Design review of a minibinder against a phage tail assembly protein

The target is a phage tail assembly protein from Eubacteriales.

Target sequence: MENLKDMKQQETAVKEPIAEVPEEQEENKYLIKFRKPFVWEDNTYTEIDLSGLEDMSARDMIQVQRTMERSGSINVLPEMSLEYACIFASKATKMPVEFFQAMPPKEAIKIKNKITNFFYGED

Starting binder sequence: SMSPPEQERPKKLLELMDELVEEVKEVVGGKNEDYVKRAKQLLRKAKENPDDLEVVEFFYGQLKKFLRLIKQQ

This is the structural model for those sequences.
Amino acid sequence: MENLKDMKQQETAVKEPIAEVPEEQEENKYLIKFRKPFVWEDNTYTEIDLSGLEDMSARDMIQVQRTMERSGSINVLPEMSLEYACIFASKATKMPVEFFQAMPPKEAIKIKNKITNFFYGED
Amino acid sequence: SMSPPEQERPKKLLELMDELVEEVKEVVGGKNEDYVKRAKQLLRKAKENPDDLEVVEFFYGQLKKFLRLIKQQ
């Protein structure tokens, strides 16, 4: 019965455990599970789904690059930077960029690595 | 002719980008694989949007800037 209370998978705001887990969905390669729950603005998150990356376009890349250039950053490989990754993840998930900037470093780096592999992976 | 019709500008820019990628390879000389990967990815993004002048111009400009930066190293 506790398995029916998988509280993390459907939450936009979580005060209590809820839910239930249907079946096998571990095939989502864009699902990043956190090592410890992350609390942001009174909500508890155990994972973030980056599947929105598949809907991103070249114009989204242009927009992120222009945002970074306004900050005055000089980076030879901007698409591999954490700064780029936070902005791009924000667009892909519709979470505020501050959400990604507040994460523990190990979680933010997992997200950055996923995004870097998305740009430079073989697809 | 080479670039008289401005309506052929995206195609011309893509040809220039091909040349710039080769120039990045020459500058890198096998020392920095990520630089070549980035150059190729910028070209790929432009080629995926060959009729969109704004997109092609953006990635062309990024590739030109990139080449300048790596030459300053």

All structures and binding effects described here are computed, and would take experiments to confirm.

Round 1 makes the mutation F58M in the binder's third helix, and the modelled interaction gets much weaker. F58 lies against target I62 and Q65, whereas the methionine variant cannot be placed reliably on the target. A flexible chain may be a poor substitute for the broad ring. The starting design remains the incumbent, the best so far.

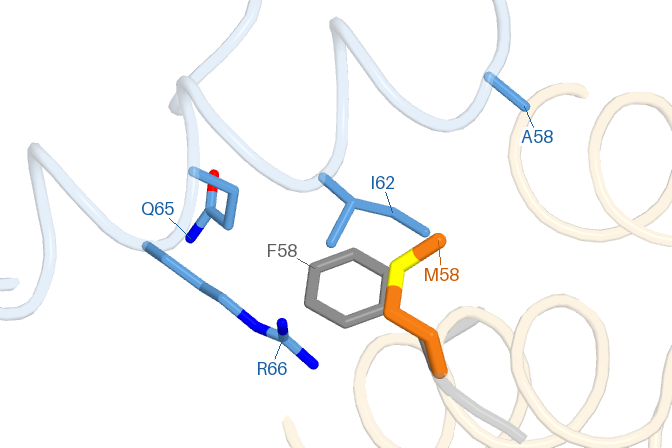
F58M is laid onto the earlier design's pose near target A58, I62, Q65 and R66, with the old side chain gray, the new one orange and target residues blue. These views use one predicted model apiece and draw its polar contacts as dashes; a bond that most other predictions lack is treated as absent in the text.

Round 2 tries D34E in the binder's second helix, and the variant is predicted to bind far more weakly. D34 touches target M80; with glutamate, no dependable binding arrangement emerges. The charge is unchanged, so its longer reach toward a largely nonpolar patch may be the problem.

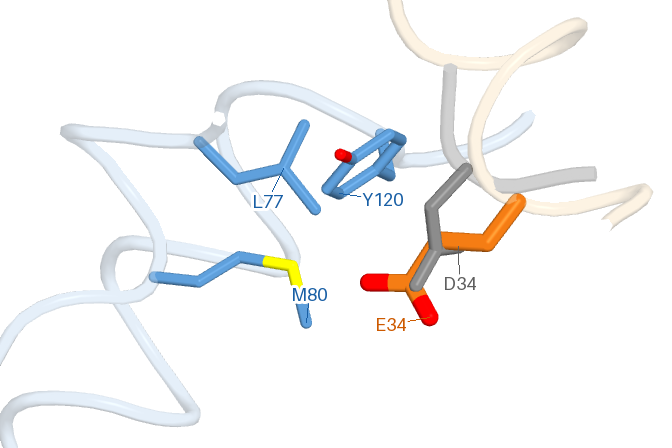
D34E is shown with target L77, M80 and Y120.

In round 3, L53V in the binder's third helix greatly weakens the modelled interaction. Neither leucine nor valine keeps in steady touch with the target, so the contacts do not explain the result.

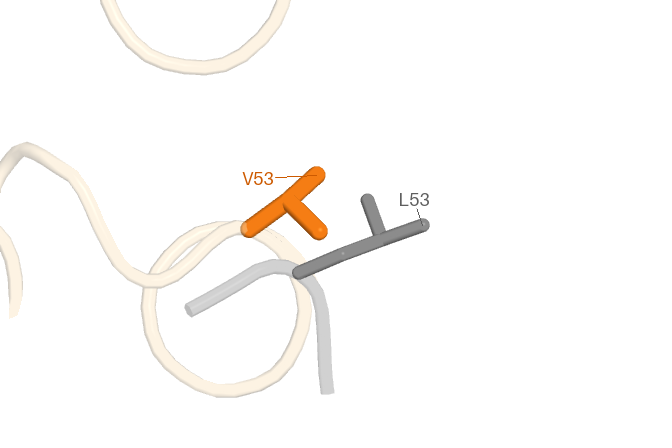
L53V is shown with no target residue near enough to draw.

Round 4 changes the neighbouring residue with E54N, and predicted binding is much weaker. Binder E54 forms a salt bridge with target R59, while the variant's position on the target is uncertain. Shorter and neutral, asparagine cannot supply that charge pairing, a likely reason for the loss.

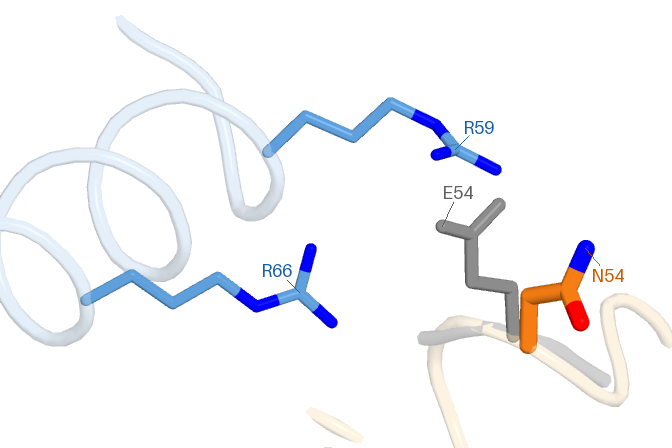
E54N is overlaid on the earlier design's pose beside target R59 and R66.

Round 5 introduces D34V, and the modelled interaction gets stronger. Valine keeps the contact with target M80 and adds target L77, while binder F58 gains target R66. Taking a negative charge away from these nonpolar side chains plausibly helps. The D34V design becomes the incumbent.

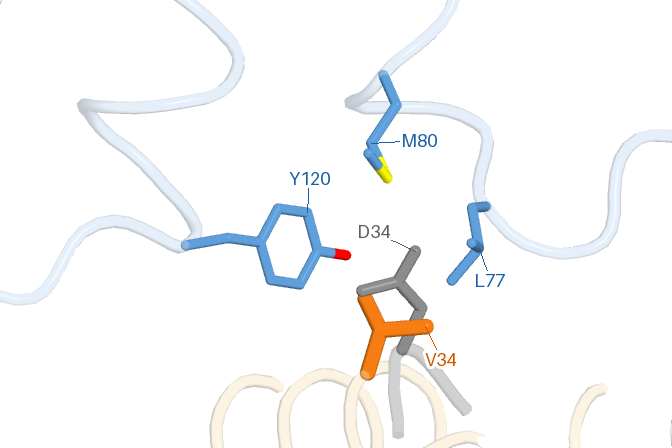
D34V appears alongside target L77, M80 and Y120.

With F59Y in its third helix, the round 6 binder is predicted to bind far more weakly than the incumbent. F59 rests on target A58, M61 and I62, which tyrosine only grazes. Binder K37 also loses target Y120, although Q41 gains a hydrogen bond to the backbone of target F119. The added hydroxyl probably fits poorly against this hydrophobic surface.

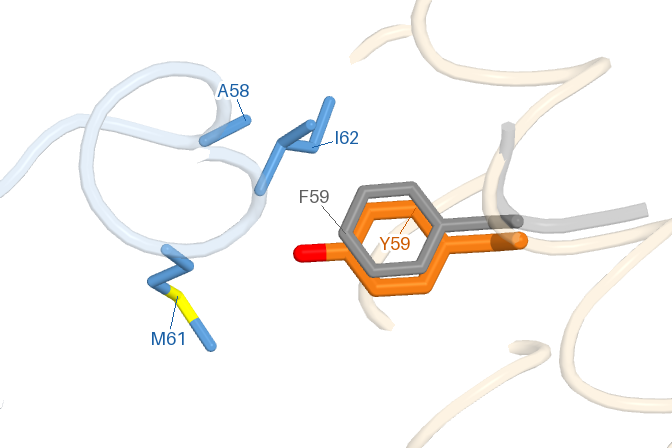
F59Y is shown with target A58, M61 and I62.

Round 7 places F66H further along that helix, and the modelled interaction gets weaker. The nonpolar contact of F66 with target V76 gives way to a hydrogen bond to that residue's backbone. Binder R38 also bonds to the same backbone, and binder L69 comes against V76. These additions apparently do not repay the loss of the hydrophobic ring.

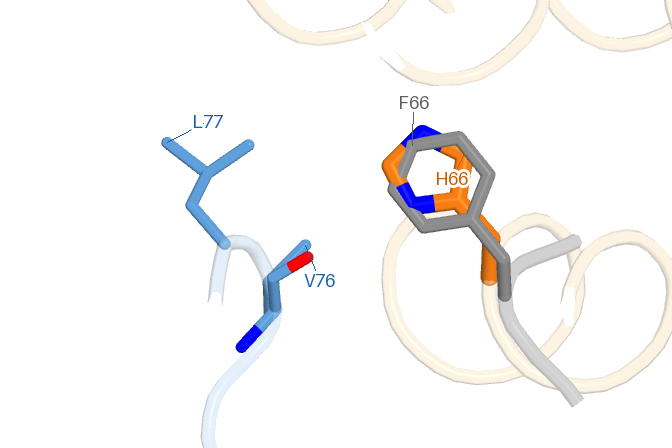
F66H is drawn beside target V76 and L77.

In round 8, K65A in the binder's third helix makes predicted binding much weaker. K65 forms a salt bridge with target E69, whereas alanine makes no lasting contact. The hydrogen bond from binder Q62 to target E69 also goes, as does the contact between binder F58 and target R66. The lysine may therefore help seat this whole stretch of helix.

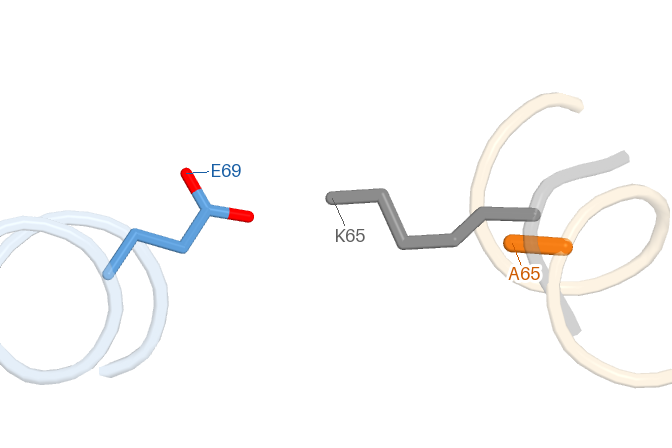
K65A is shown with target E69.

Round 9 tests F58I, and the modelled interaction weakens sharply. In the incumbent, F58 spans target I62, Q65 and R66; the isoleucine variant has no trustworthy placement. Taken with F58M, this suggests that hydrophobicity alone is insufficient and that the ring's size or flatness matters.

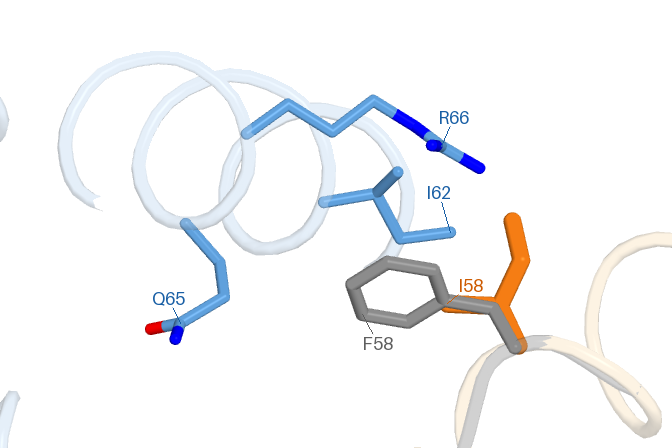
F58I is set on the earlier design's pose near target I62, Q65 and R66.

The round 10 mutation, F59V, gives a design predicted to bind far more weakly. F59 covers target A58, M61 and I62, but with valine the bound arrangement is uncertain. Valine is probably too short to fill the space. Since tyrosine also fares poorly, the site seems to need both bulk and a nonpolar tip.

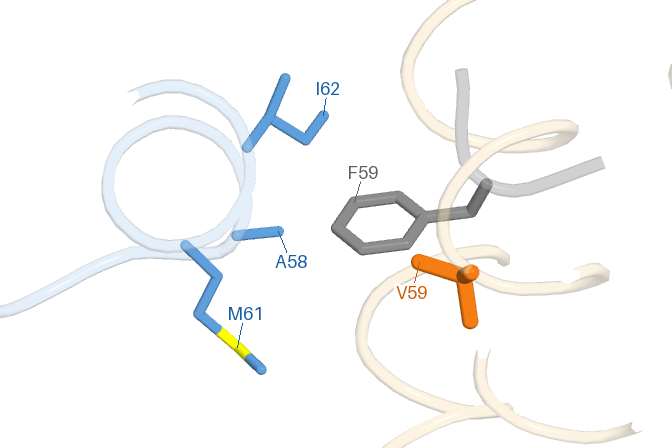
F59V appears with target A58, M61 and I62.

Round 11 makes Q41M in the binder's second helix, and the design is predicted to bind more tightly. The incumbent's glutamine touches target F119, while methionine lies against target M61, E79 and Y120. Elsewhere, binder F66 gains target L77 and binder F58 loses target R66. A flexible nonpolar chain likely suits the space between the target's methionine and tyrosine better than an amide does. Q41M joins D34V in the incumbent.

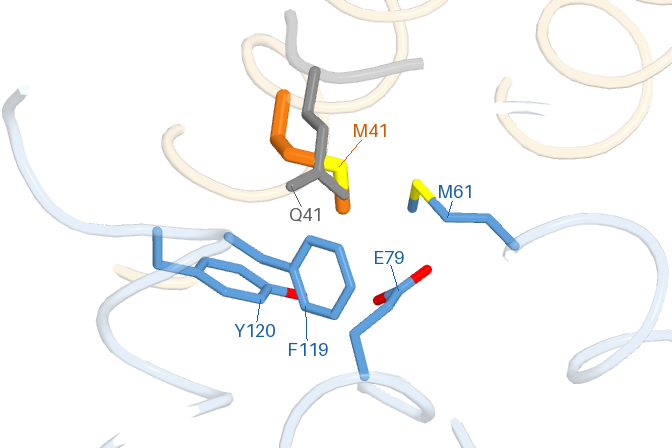
Q41M is shown among target M61, E79, F119 and Y120.

In round 12, R38G in the same helix leaves the modelled interaction far weaker. R38 runs along target L77, P78 and Y120 and forms a salt bridge with target E79. The glycine variant yields no reliable complex. It gives up both the long side chain and its charge, and may also loosen the helix.

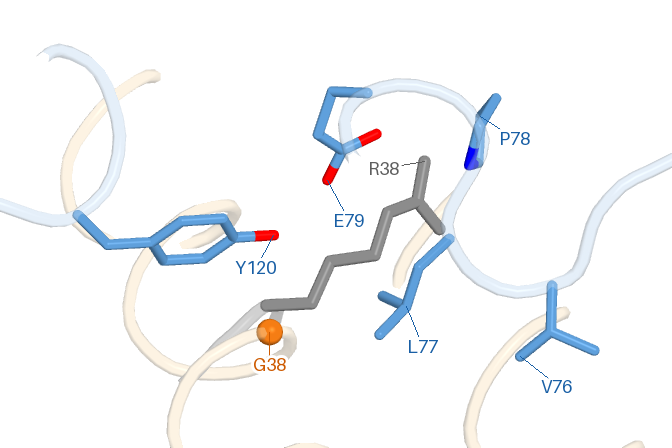
R38G is drawn with target V76, L77, P78, E79 and Y120.

Round 13 tries R38Y, and predicted binding is weaker. Tyrosine touches target L77, E79 and M80, with a hydrogen bond to E79 replacing the salt bridge. Binder V55 gains target I62, but binder V34 loses target L77 and M80, and binder Y35 loses L77 too. The ring appears to compete with its neighbours for the same surface while giving up the charge pair.

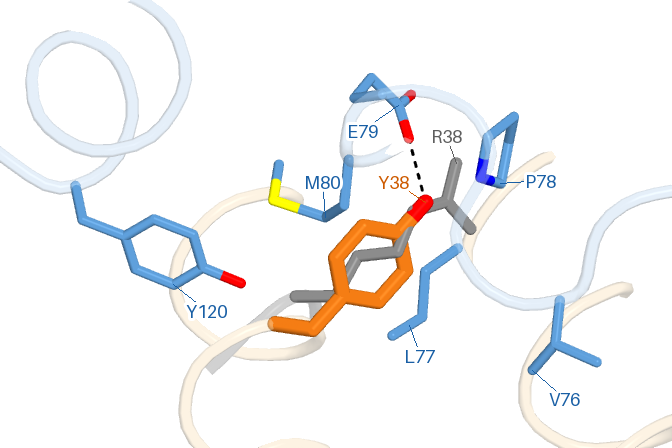
R38Y is shown with target V76, L77, P78, E79, M80 and Y120.

Round 14 brings K45V to the binder's second helix, and the modelled interaction strengthens. Lysine touches target M61, and valine reaches both M61 and A58. Nearby, binder V55 takes over from F59 in contacting target A58, and binder E54 settles against target R59. A compact, uncharged residue may fit better on this nonpolar patch beside a target arginine. The incumbent now carries D34V, Q41M and K45V.

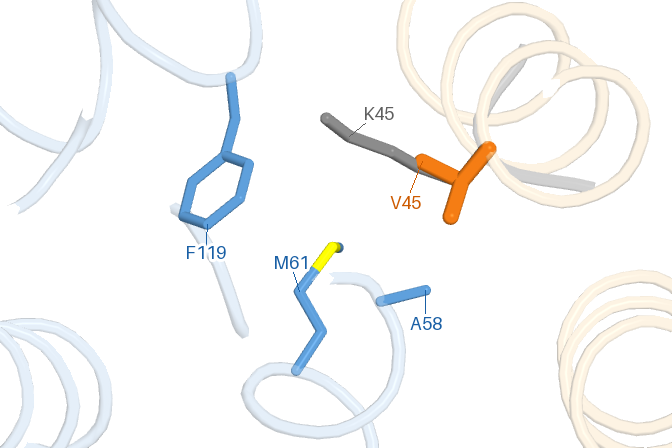
K45V appears beside target A58, M61 and F119.

In round 15, Y35M in the binder's second helix leaves predicted binding about the same. Methionine meets target V76 and L77 just as tyrosine does, and binder K37 gains a salt bridge with target E122. Nonpolar contact with this loop seems achievable without a ring at position 35. The incumbent keeps Y35.

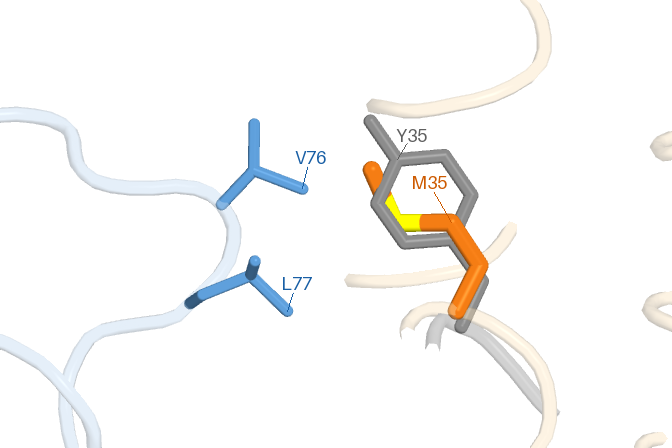
Y35M is shown with target V76 and L77.

Round 16 makes R38P, and the variant is predicted to bind much more weakly. Proline touches target L77 and M80 but lacks arginine's salt bridge to target E79 and its reach to target P78 and Y120. Binder V34 also comes away from target L77, M80 and Y120. Besides removing the charge, proline may distort the helix, since it cannot donate a backbone hydrogen bond.

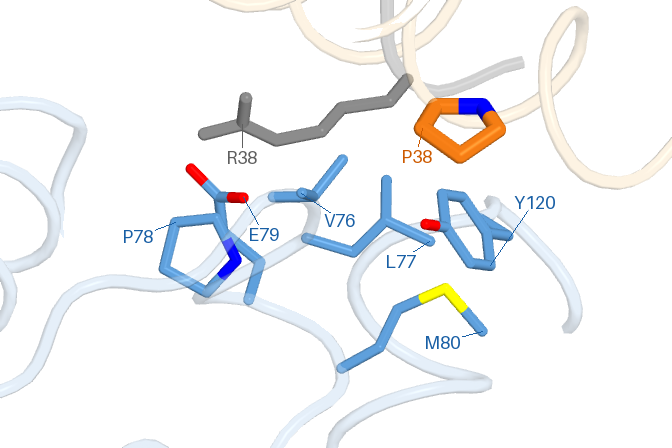
R38P is drawn among target V76, L77, P78, E79, M80 and Y120.

With V45T in round 17, the modelled interaction is essentially unchanged. Threonine keeps valine's contact with target A58 but not the one with target M61. The two side chains are similar in shape, which suggests that being small and neutral matters more here than being strictly hydrophobic. V45 stays in the incumbent.

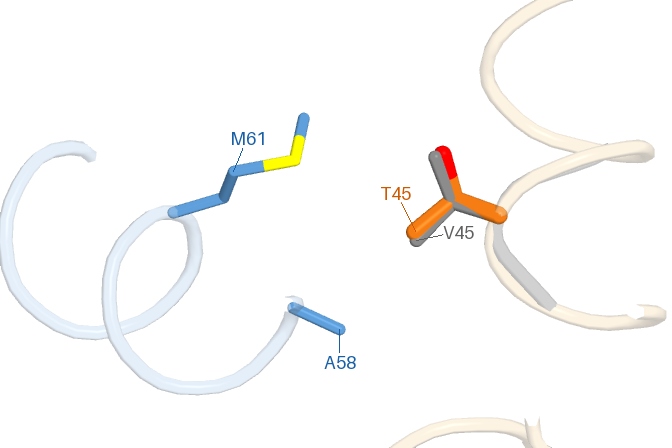
V45T is shown beside target A58 and M61.

Round 18 tests R38W, and the modelled interaction gets much weaker. Tryptophan covers target L77, P78, E79 and Y120, much as arginine does, but offers E79 a hydrogen bond in place of a salt bridge. Binder V34 loses target Y120, binder V55 loses target R59, and binder Q62 loses its hydrogen bond to target E69. Similar coverage apparently cannot replace the charge, and the bulky ring may shift the wider interface.

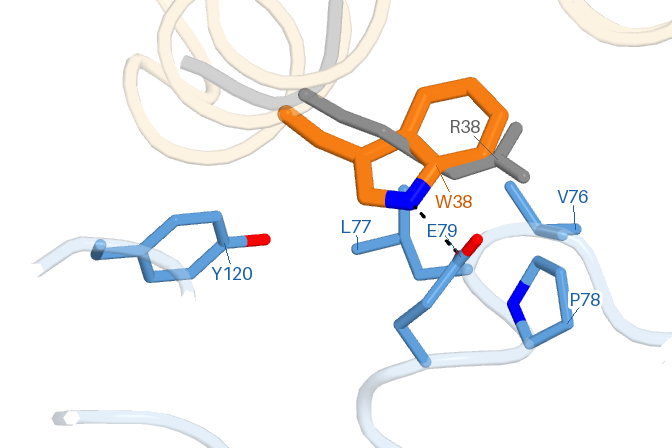
R38W appears with target V76, L77, P78, E79 and Y120.

Round 19 introduces V34N, and the design is predicted to bind about as tightly as the incumbent. Valine touches target L77, M80 and Y120, while asparagine retains only M80. Binder R38 adds close contact with target E79, and binder M41 loses target Y120. Asparagine resembles aspartate without the charge, so the benefit of D34V probably owes more to removing the acid than to added hydrophobic contact. The incumbent keeps V34.

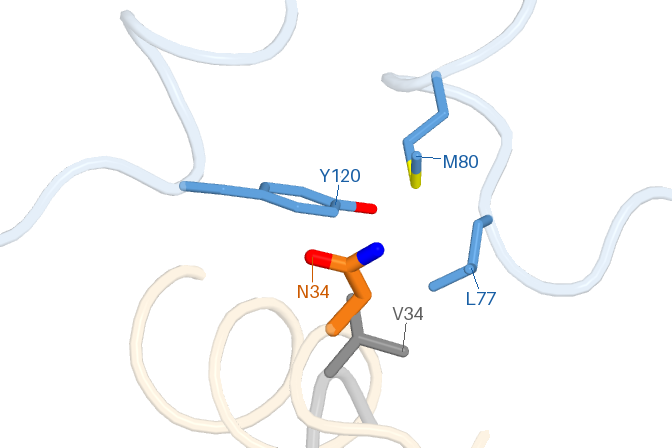
V34N is shown with target L77, M80 and Y120.

The best design overall is the one from round 14, which combines D34V, Q41M and K45V. It is predicted to bind far more tightly than the starting design, and its interface is modelled with confidence.

Final binder sequence: SMSPPEQERPKKLLELMDELVEEVKEVVGGKNEVYVKRAKMLLRVAKENPDDLEVVEFFYGQLKKFLRLIKQQ

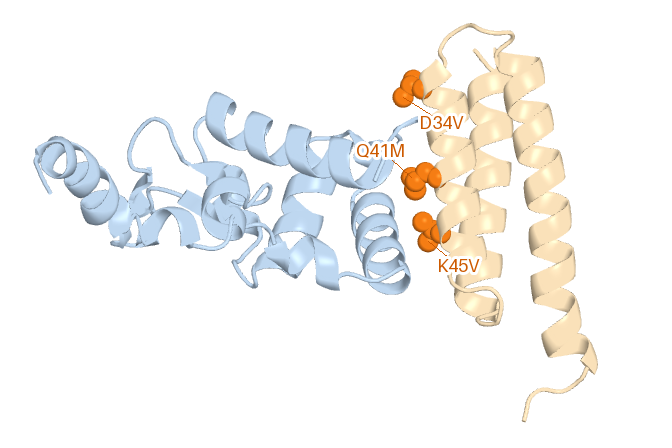
The whole final complex is shown with the target pale blue, the binder pale orange and the side chains changed by D34V, Q41M and K45V as orange spheres.

The predictions favor a binder that presents two helices to this target, with nonpolar contacts flanked by matched charges. On the third helix they favor phenylalanine at position 58 against target I62 and Q65, at 59 against target M61 and I62, and at 66 against target V76. Around these rings, binder E54 pairs with target R59 and binder K65 with target E69. Binder D52 and Q62 respectively support those same target residues, though neither is varied here.

On the binder's second helix, the predictions favor arginine at position 38, which both lies along the target loop and pairs with target E79. They prefer methionine to glutamine at 41, next to target M61 and Y120. Small neutral residues suit 34 (valine or asparagine) and 45 (valine or threonine), while 35 accepts tyrosine or methionine. They disfavor an acid at 34, lysine at 45, and glycine, proline, tyrosine or tryptophan at 38. Predicted binding also suffers from removing the charge at 54 or 65, from putting smaller or more polar residues in place of the interface phenylalanines, and from changing binder L53 to valine, even though that residue has no steady contact with the target.